The target is cytochrome c oxidase assembly factor 7 from Actinopteri.

Target sequence: MDGGPDVGVAQKYYDKACAGGFAPSCFNLSALYIKGAPGLDKDMALALKFALEACQLGHVWGCANASRMYKLGEGTVRDDKKAEELKNRARQLHSQQKERQLSFGE

Starting nanobody, numbered sequentially along its chain: QLQLVESGGGLVQAGGSLRLSCTASGSTYSMGWFRQGPGKEREFVAVITGAGGSTYYVDSVKGRFTISRDNAKNTLYLQMNSLKSEDTAVYYCAARGGANQGVFYWGKGTRVTVSS

Computed backbone of the complex, before any changes:
Amino acid sequence: MDGGPDVGVAQKYYDKACAGGFAPSCFNLSALYIKGAPGLDKDMALALKFALEACQLGHVWGCANASRMYKLGEGTVRDDKKAEELKNRARQLHSQQKERQLSFGE
Amino acid sequence: QLQLVESGGGLVQAGGSLRLSCTASGSTYSMGWFRQGPGKEREFVAVITGAGGSTYYVDSVKGRFTISRDNAKNTLYLQMNSLKSEDTAVYYCAARGGANQGVFYWGKGTRVTVSS
Repeated sequence: MDGGPDVGVAQKYYDKACAGGFAPSCFNLSALYIKGAPGLDKDMALALKFALEACQLGHVWGCANASRMYKLGEGTVRDDKKAEELKNRARQLHSQQKERQLSFGE
Repeated sequence: QLQLVESGGGLVQAGGSLRLSCTASGSTYSMGWFRQGPGKEREFVAVITGAGGSTYYVDSVKGRFTISRDNAKNTLYLQMNSLKSEDTAVYYCAARGGANQGVFYWGKGTRVTVSS
């Protein structure tokens, strides 16, 4: 059983890739803090931090998750205005990525 | 439980090429390659997201290694060109099994030895 390197190796990779601008790793790091794992405590404030970084890098689900956290006050003080802004950004990013796929993949 | 099986490792001369494969027992989210050299910690090599996704590489392999996947076959590939002795390692396939999971499932590894 390789349980020991599982969470630490993943976390180290996500940290490095997120810092390097790879949006999917910021999102995955956020997800890791939402659930926690053996050897890593759940932390909704860090989860929000990395969801916002993912959102800033253009990740649709990063924006959607950050929106939910502000709406529910998870890891932050509740802020409906910020939640709505992030929800709208998620919708905008989703549309842009769908258009780009059609432009490039046709 | 998601199972991952690597293949394609072997002995190759410096400057040569190898292609690694990893077959997953079911659908996956992002998949990647990590490696562990003699006396070293397991380190990231490359990752690819699902559905024709984005890639990210460690700097030391950029331009030499190419990660790809065939979702119809649940198979991940690593094309390794211009191999160097420092690429000698056991290469591990890793995959996420769920959208909201940050942890990886791991294969047992395939050994790559690069000789002078």

All structures and binding outcomes here are computed predictions, not measurements.

## Variant 1

In the starting nanobody, the first parent, Y56 rests against target A17 and F22, and F104 against target A10, Y13 and Y14. In which direction do Y56→M and F104→K shift predicted affinity?

Result: Downward; predicted affinity drops sharply, and no reliable binding pose emerges. Losing both rings and bringing a charge to a hydrophobic patch may be responsible.

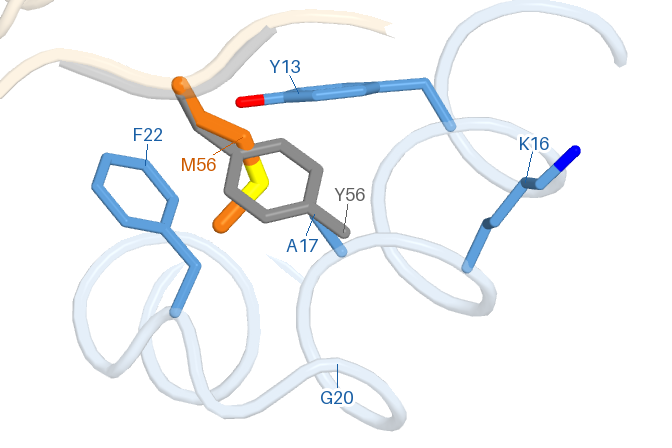
Y56→M near target A17 and F22, with the old side chain gray, the new one orange and target residues blue. Only one of the repeated predictions is pictured each time, with dashes for its possible hydrogen bonds; only those that persist from model to model count as bonds in the text.

## Variant 2

Binder S54 and Y56 meet target F22, Y56 also meets target A17, and A99 grazes target F27. What's the verdict on S54→L, Y56→F and A99→G?

Result: Unfavorable, with much weaker predicted binding and an uncertain pose. The parent's contacts do not explain so large a loss.

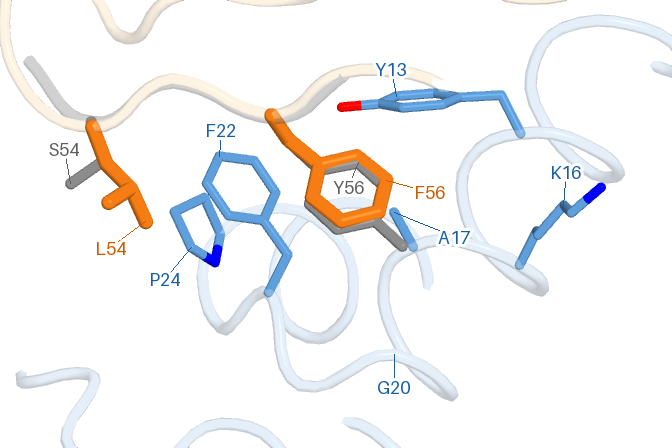
Y56→F and S54→L near target A17, F22 and P24.

## Variant 3

Binder R96 hydrogen-bonds to target N28, N100 brushes target A31 and K35, and F104 covers target A10, Y13 and Y14. Would R96→N, N100→R and F104→Y leave binding unaffected?

Result: No, modelled binding falls steeply, with no dependable pose. Asparagine may be too short to reach target N28, and tyrosine's hydroxyl may be costly to bury.

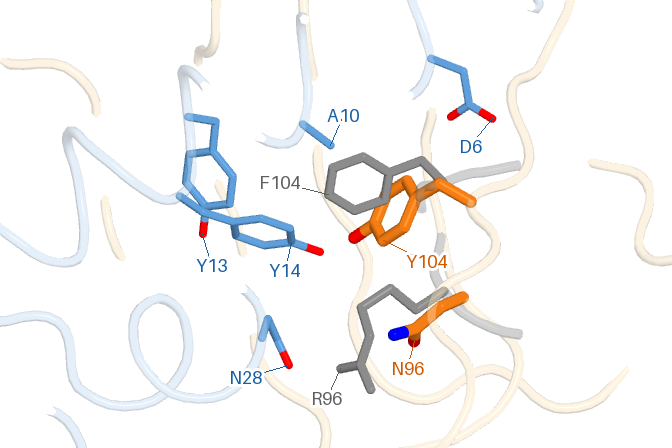
F104→Y and R96→N near target Y13, Y14 and N28.

## Variant 4

Binder R96 lies against target N28, while V103 skims target L32 and A37. What's the likely effect of R96→T and V103→A?

Result: Likely a large loss in binding, with the predicted placement unresolved. Both side chains shrink, possibly leaving gaps.

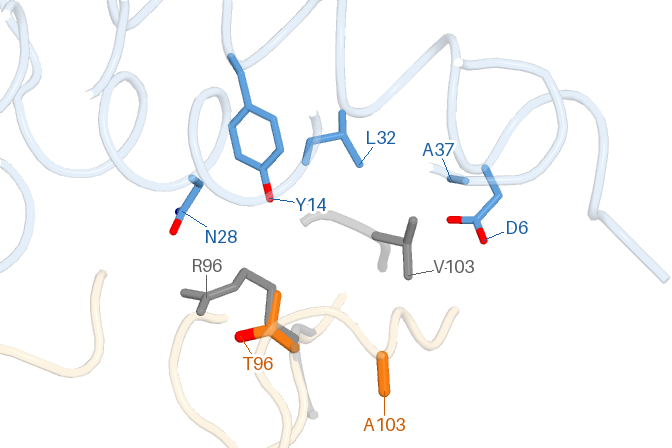
V103→A and R96→T near target N28, L32 and A37.

## Variant 5

Binder Y29 has no consistent partner, R96 bonds to target N28, and A99 grazes target F27. Which way do Y29→F, R96→S and A99→G move predicted affinity?

Result: Downward; expected affinity is far lower and the pose unsettled. Serine probably cannot match arginine's reach.

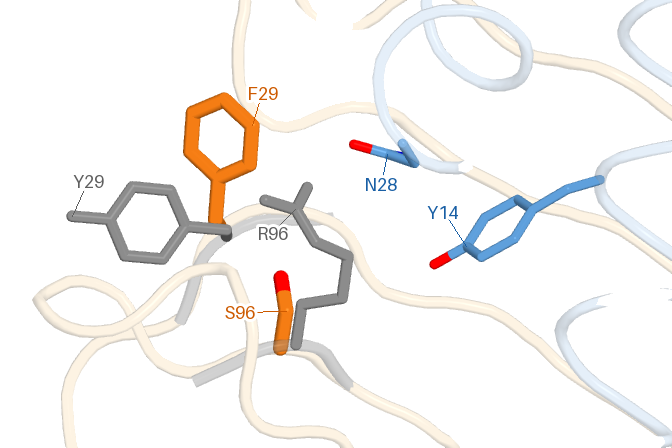
R96→S and Y29→F, with target Y14 and N28.

## Variant 6

Binder G102 makes a backbone hydrogen bond to target Y14, R96 meets target N28, and A99 brushes target F27. What's the verdict on R96→T, A99→E and G102→F?

Result: Unfavorable, with weaker predicted binding and no trustworthy pose. The loss is milder than in variant 4, which shares R96→T, but the other differences cannot be separated.

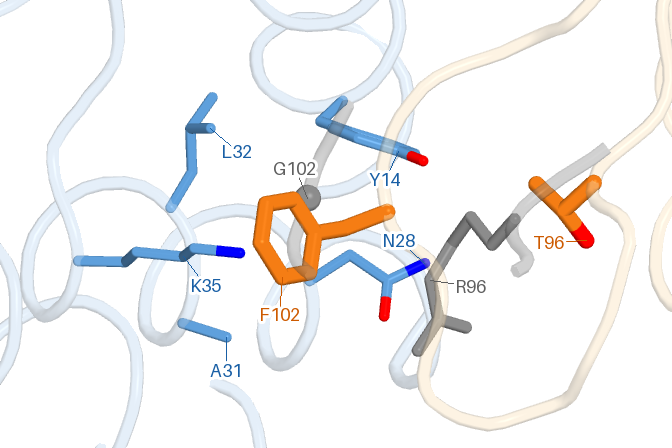
G102→F and R96→T near target Y14, N28 and L32.

## Variant 7

Binder S30 grazes target N28, while R96 and G102 hydrogen-bond to target N28 and Y14, respectively. Is binding unaffected by S30→R, R96→Y and G102→R?

Result: No, computed binding drops greatly, leaving the contacts uncertain. Removing R96 may matter, as may placing a positive charge near target L32 and K35.

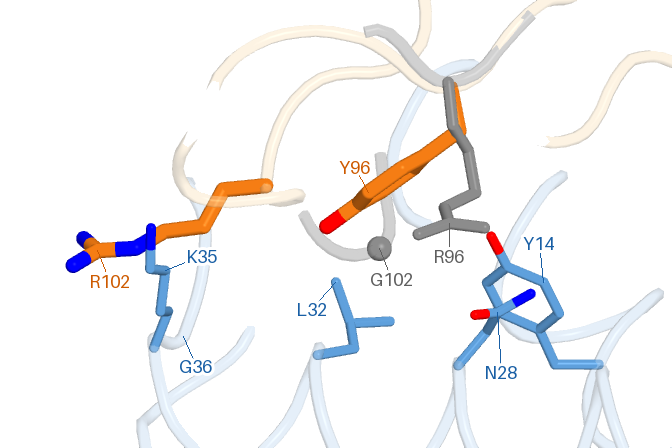
R96→Y and G102→R near target N28, L32 and K35.

## Variant 8

Binder V47 nestles against target Y13 and F22, and Y56 against target A17 and F22. What's the likely effect of V47→N and Y56→F?

Result: A large predicted loss, without a clear pose. Polar asparagine probably suits these rings poorly, though Y56→F, shared with variant 2, may also contribute.

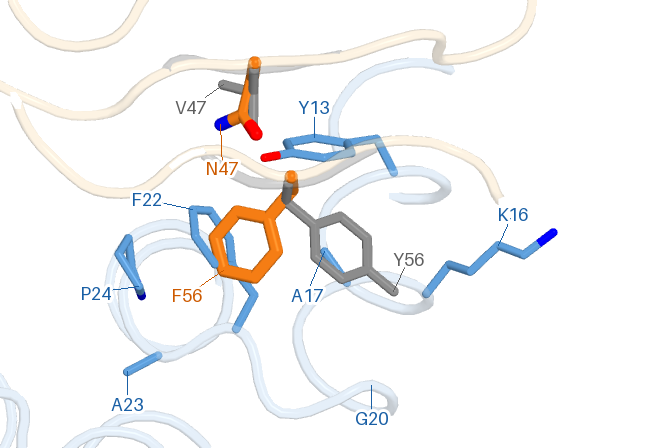
Y56→F and V47→N near target Y13, A17 and F22.

## Variant 9

Binder R96 and G102 hydrogen-bond to target N28 and Y14, respectively. In which direction do R96→S and G102→F shift predicted affinity?

Result: Downward; modelled affinity falls heavily, and placement is unreliable. Any packing the new ring offers apparently cannot offset losing arginine.

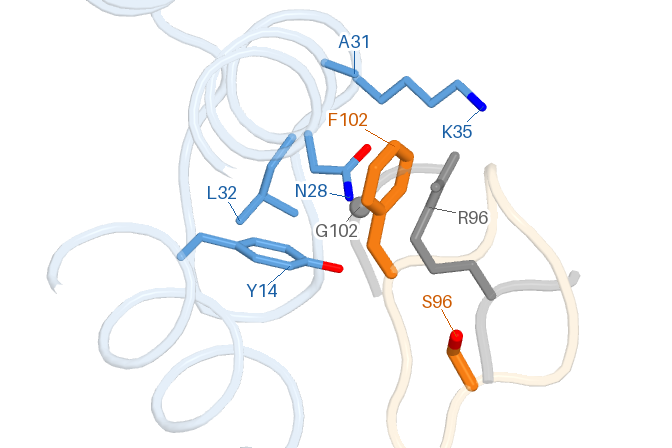
G102→F and R96→S near target Y14, N28 and L32.

## Variant 10

Binder R96 bonds to target N28, and A99 lightly contacts target F27. What's the verdict on R96→S and A99→G?

Result: Unfavorable, with far weaker expected binding and no settled pose. This pair from variant 5 is thus damaging without Y29→F, perhaps through a lost hydrogen bond and a floppier loop.

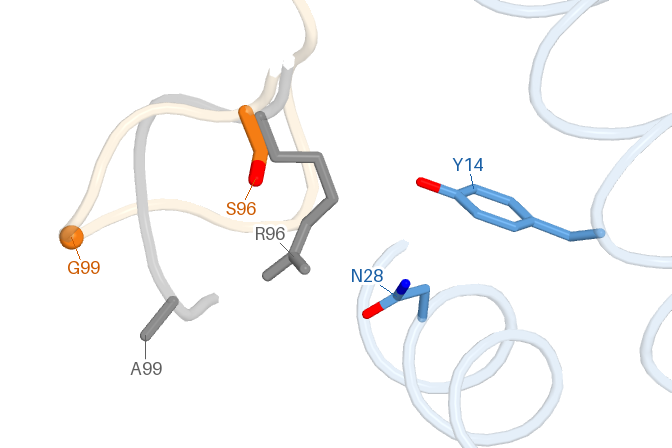
R96→S and A99→G, with target Y14 and N28.

## Variant 11

Binder Y29 lacks a stable contact, T49 rests on target P24, and N100 skims target A31 and K35. Would Y29→F, T49→M and N100→G leave binding unchanged?

Result: No, predicted binding drops sharply, and the arrangement is unclear. Methionine might crowd target P24, or glycine might loosen the binder's loop.

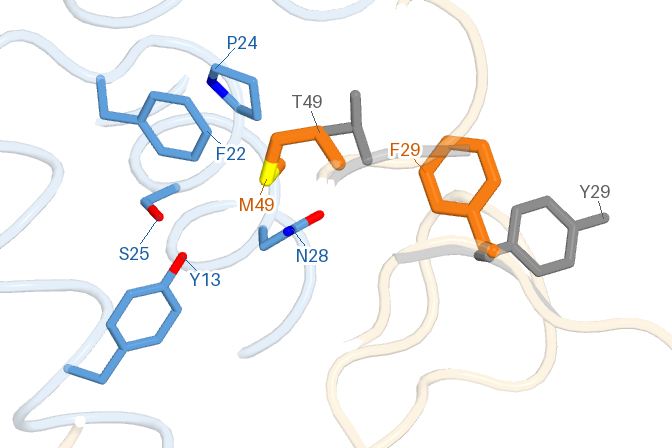
T49→M and Y29→F, with target F22 and P24.

## Variant 12

Binder A99 only grazes target F27, as V103 does target L32 and A37. What's the likely effect of A99→Y and V103→I?

Result: A predicted gain in binding. Y99 lies against target F27 and W61, and I103 against target P5. The larger side chains plausibly bury more nonpolar surface, though neither can be credited alone. Both carry forward into the new parent.

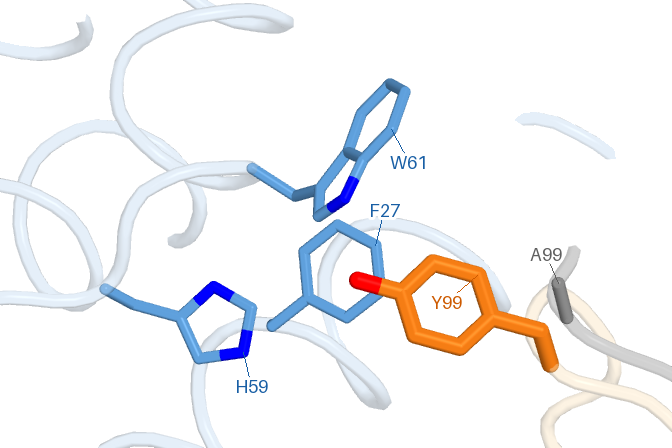
A99→Y near target F27, H59 and W61.

## Variant 13

Binder A51 has no regular partner, Y99 meets target F27 and W61, and I103 meets target P5. Which way do A51→S, Y99→E and I103→V move predicted affinity?

Result: Downward; computed affinity is much lower, with no reliable pose. Charged glutamate is probably a poor substitute for a ring beside aromatic partners, although the other replacements may contribute.

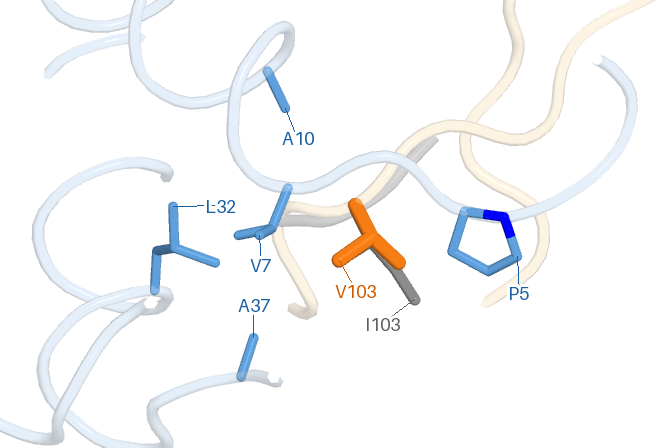
I103→V near target P5, V7 and A10.

## Variant 14

Binder N100 brushes target A31 and K35, while F104 covers target A10, Y13 and Y14. What's the verdict on N100→G and F104→M?

Result: Unfavorable, with much weaker modelled binding and unresolved contacts. Flexible methionine may fit the target tyrosines less well than a flat ring. N100→G, shared with variant 11, is also suspect.

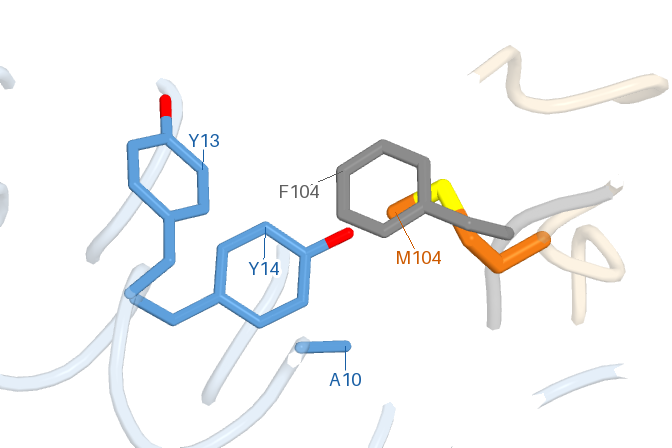
F104→M near target A10, Y13 and Y14.

## Variant 15

Binder G50 has no lasting contact, G102 bonds through its backbone to target Y14, and I103 rests on target P5. Is binding unaffected by G50→H, G102→L and I103→V?

Result: No, predicted binding rises, and the pose shifts. L102 keeps the backbone bond and adds packing against target N28, A31 and L32. V103 settles against target V7 and A10, while H50 just reaches target E106.

Elsewhere, binder Y56 gains target G20, while T49, S54 and R96 lose their packing against target P24, F22 and N28, respectively. Leucine plausibly fills space that glycine leaves empty along the target helix, but its effect is not isolated. All three replacements enter the new parent.

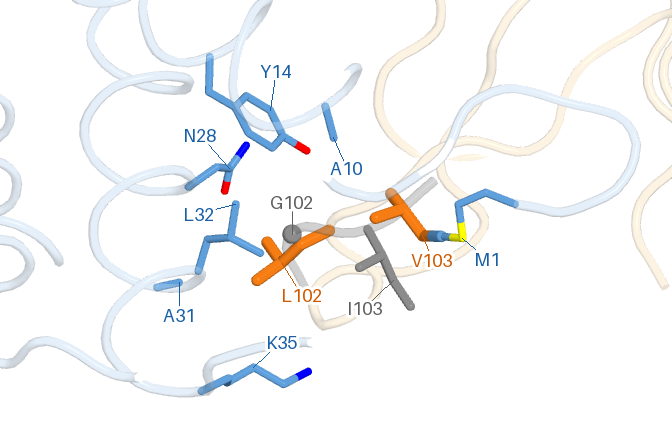
G102→L and I103→V near target A10, Y14, N28, A31 and L32.

## Variant 16

Binder T49 now only skims target F22 and P24, and R96 target Y14 and N28, while F104 presses against target A10 and Y13. What's the likely effect of T49→K, R96→K and F104→M?

Result: A large predicted loss, with no dependable pose, so the parent stays. As in variant 14, removing the F104 ring is a plausible cause, though either lysine could also interfere.

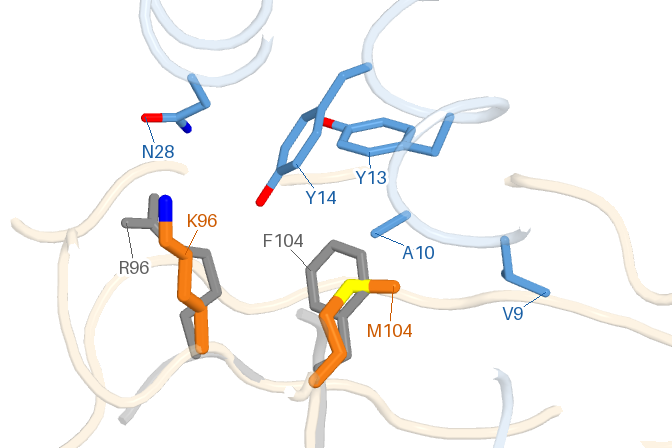
F104→M and R96→K near target A10, Y13 and N28.

## The overall best design

Variant 15 is predicted to bind far better than the start, with moderate confidence in its interface. Its net replacements are G50→H, A99→Y and G102→L, since position 103 returns to valine.

Final sequence: QLQLVESGGGLVQAGGSLRLSCTASGSTYSMGWFRQGPGKEREFVAVITHAGGSTYYVDSVKGRFTISRDNAKNTLYLQMNSLKSEDTAVYYCAARGGYNQLVFYWGKGTRVTVSS

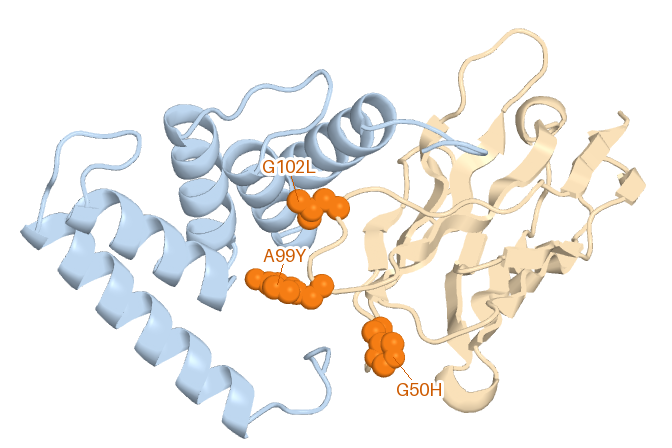
The final complex, with the target pale blue, the binder pale orange and side chains that differ from the start as orange spheres.

## What the predictions favor

The predictions favor a largely hydrophobic, aromatic binder face. Binder F34, F44, V47 and F104 gather around target Y13, while V47 and Y56 cover target F22. Nonpolar V103 and W106 meet the target's V7, V9 and A10 patch.

The improved designs add an aromatic ring at binder position 99, against target W61, and then leucine at 102, against target N28, A31 and L32. Polar contacts complete the interface: a salt bridge from acidic binder E41 to target K12, and backbone hydrogen bonds from binder N100 and L102 to target K35 and Y14.

The predictions argue against a polar residue at binder position 47, glutamate at 99, glycine at 99 or 100, and replacing Y56 or F104. They also favor keeping R96: its final contacts are faint, yet every variant replacing it fares worse. Because the replacements always come in groups, each of these cautions is an inference.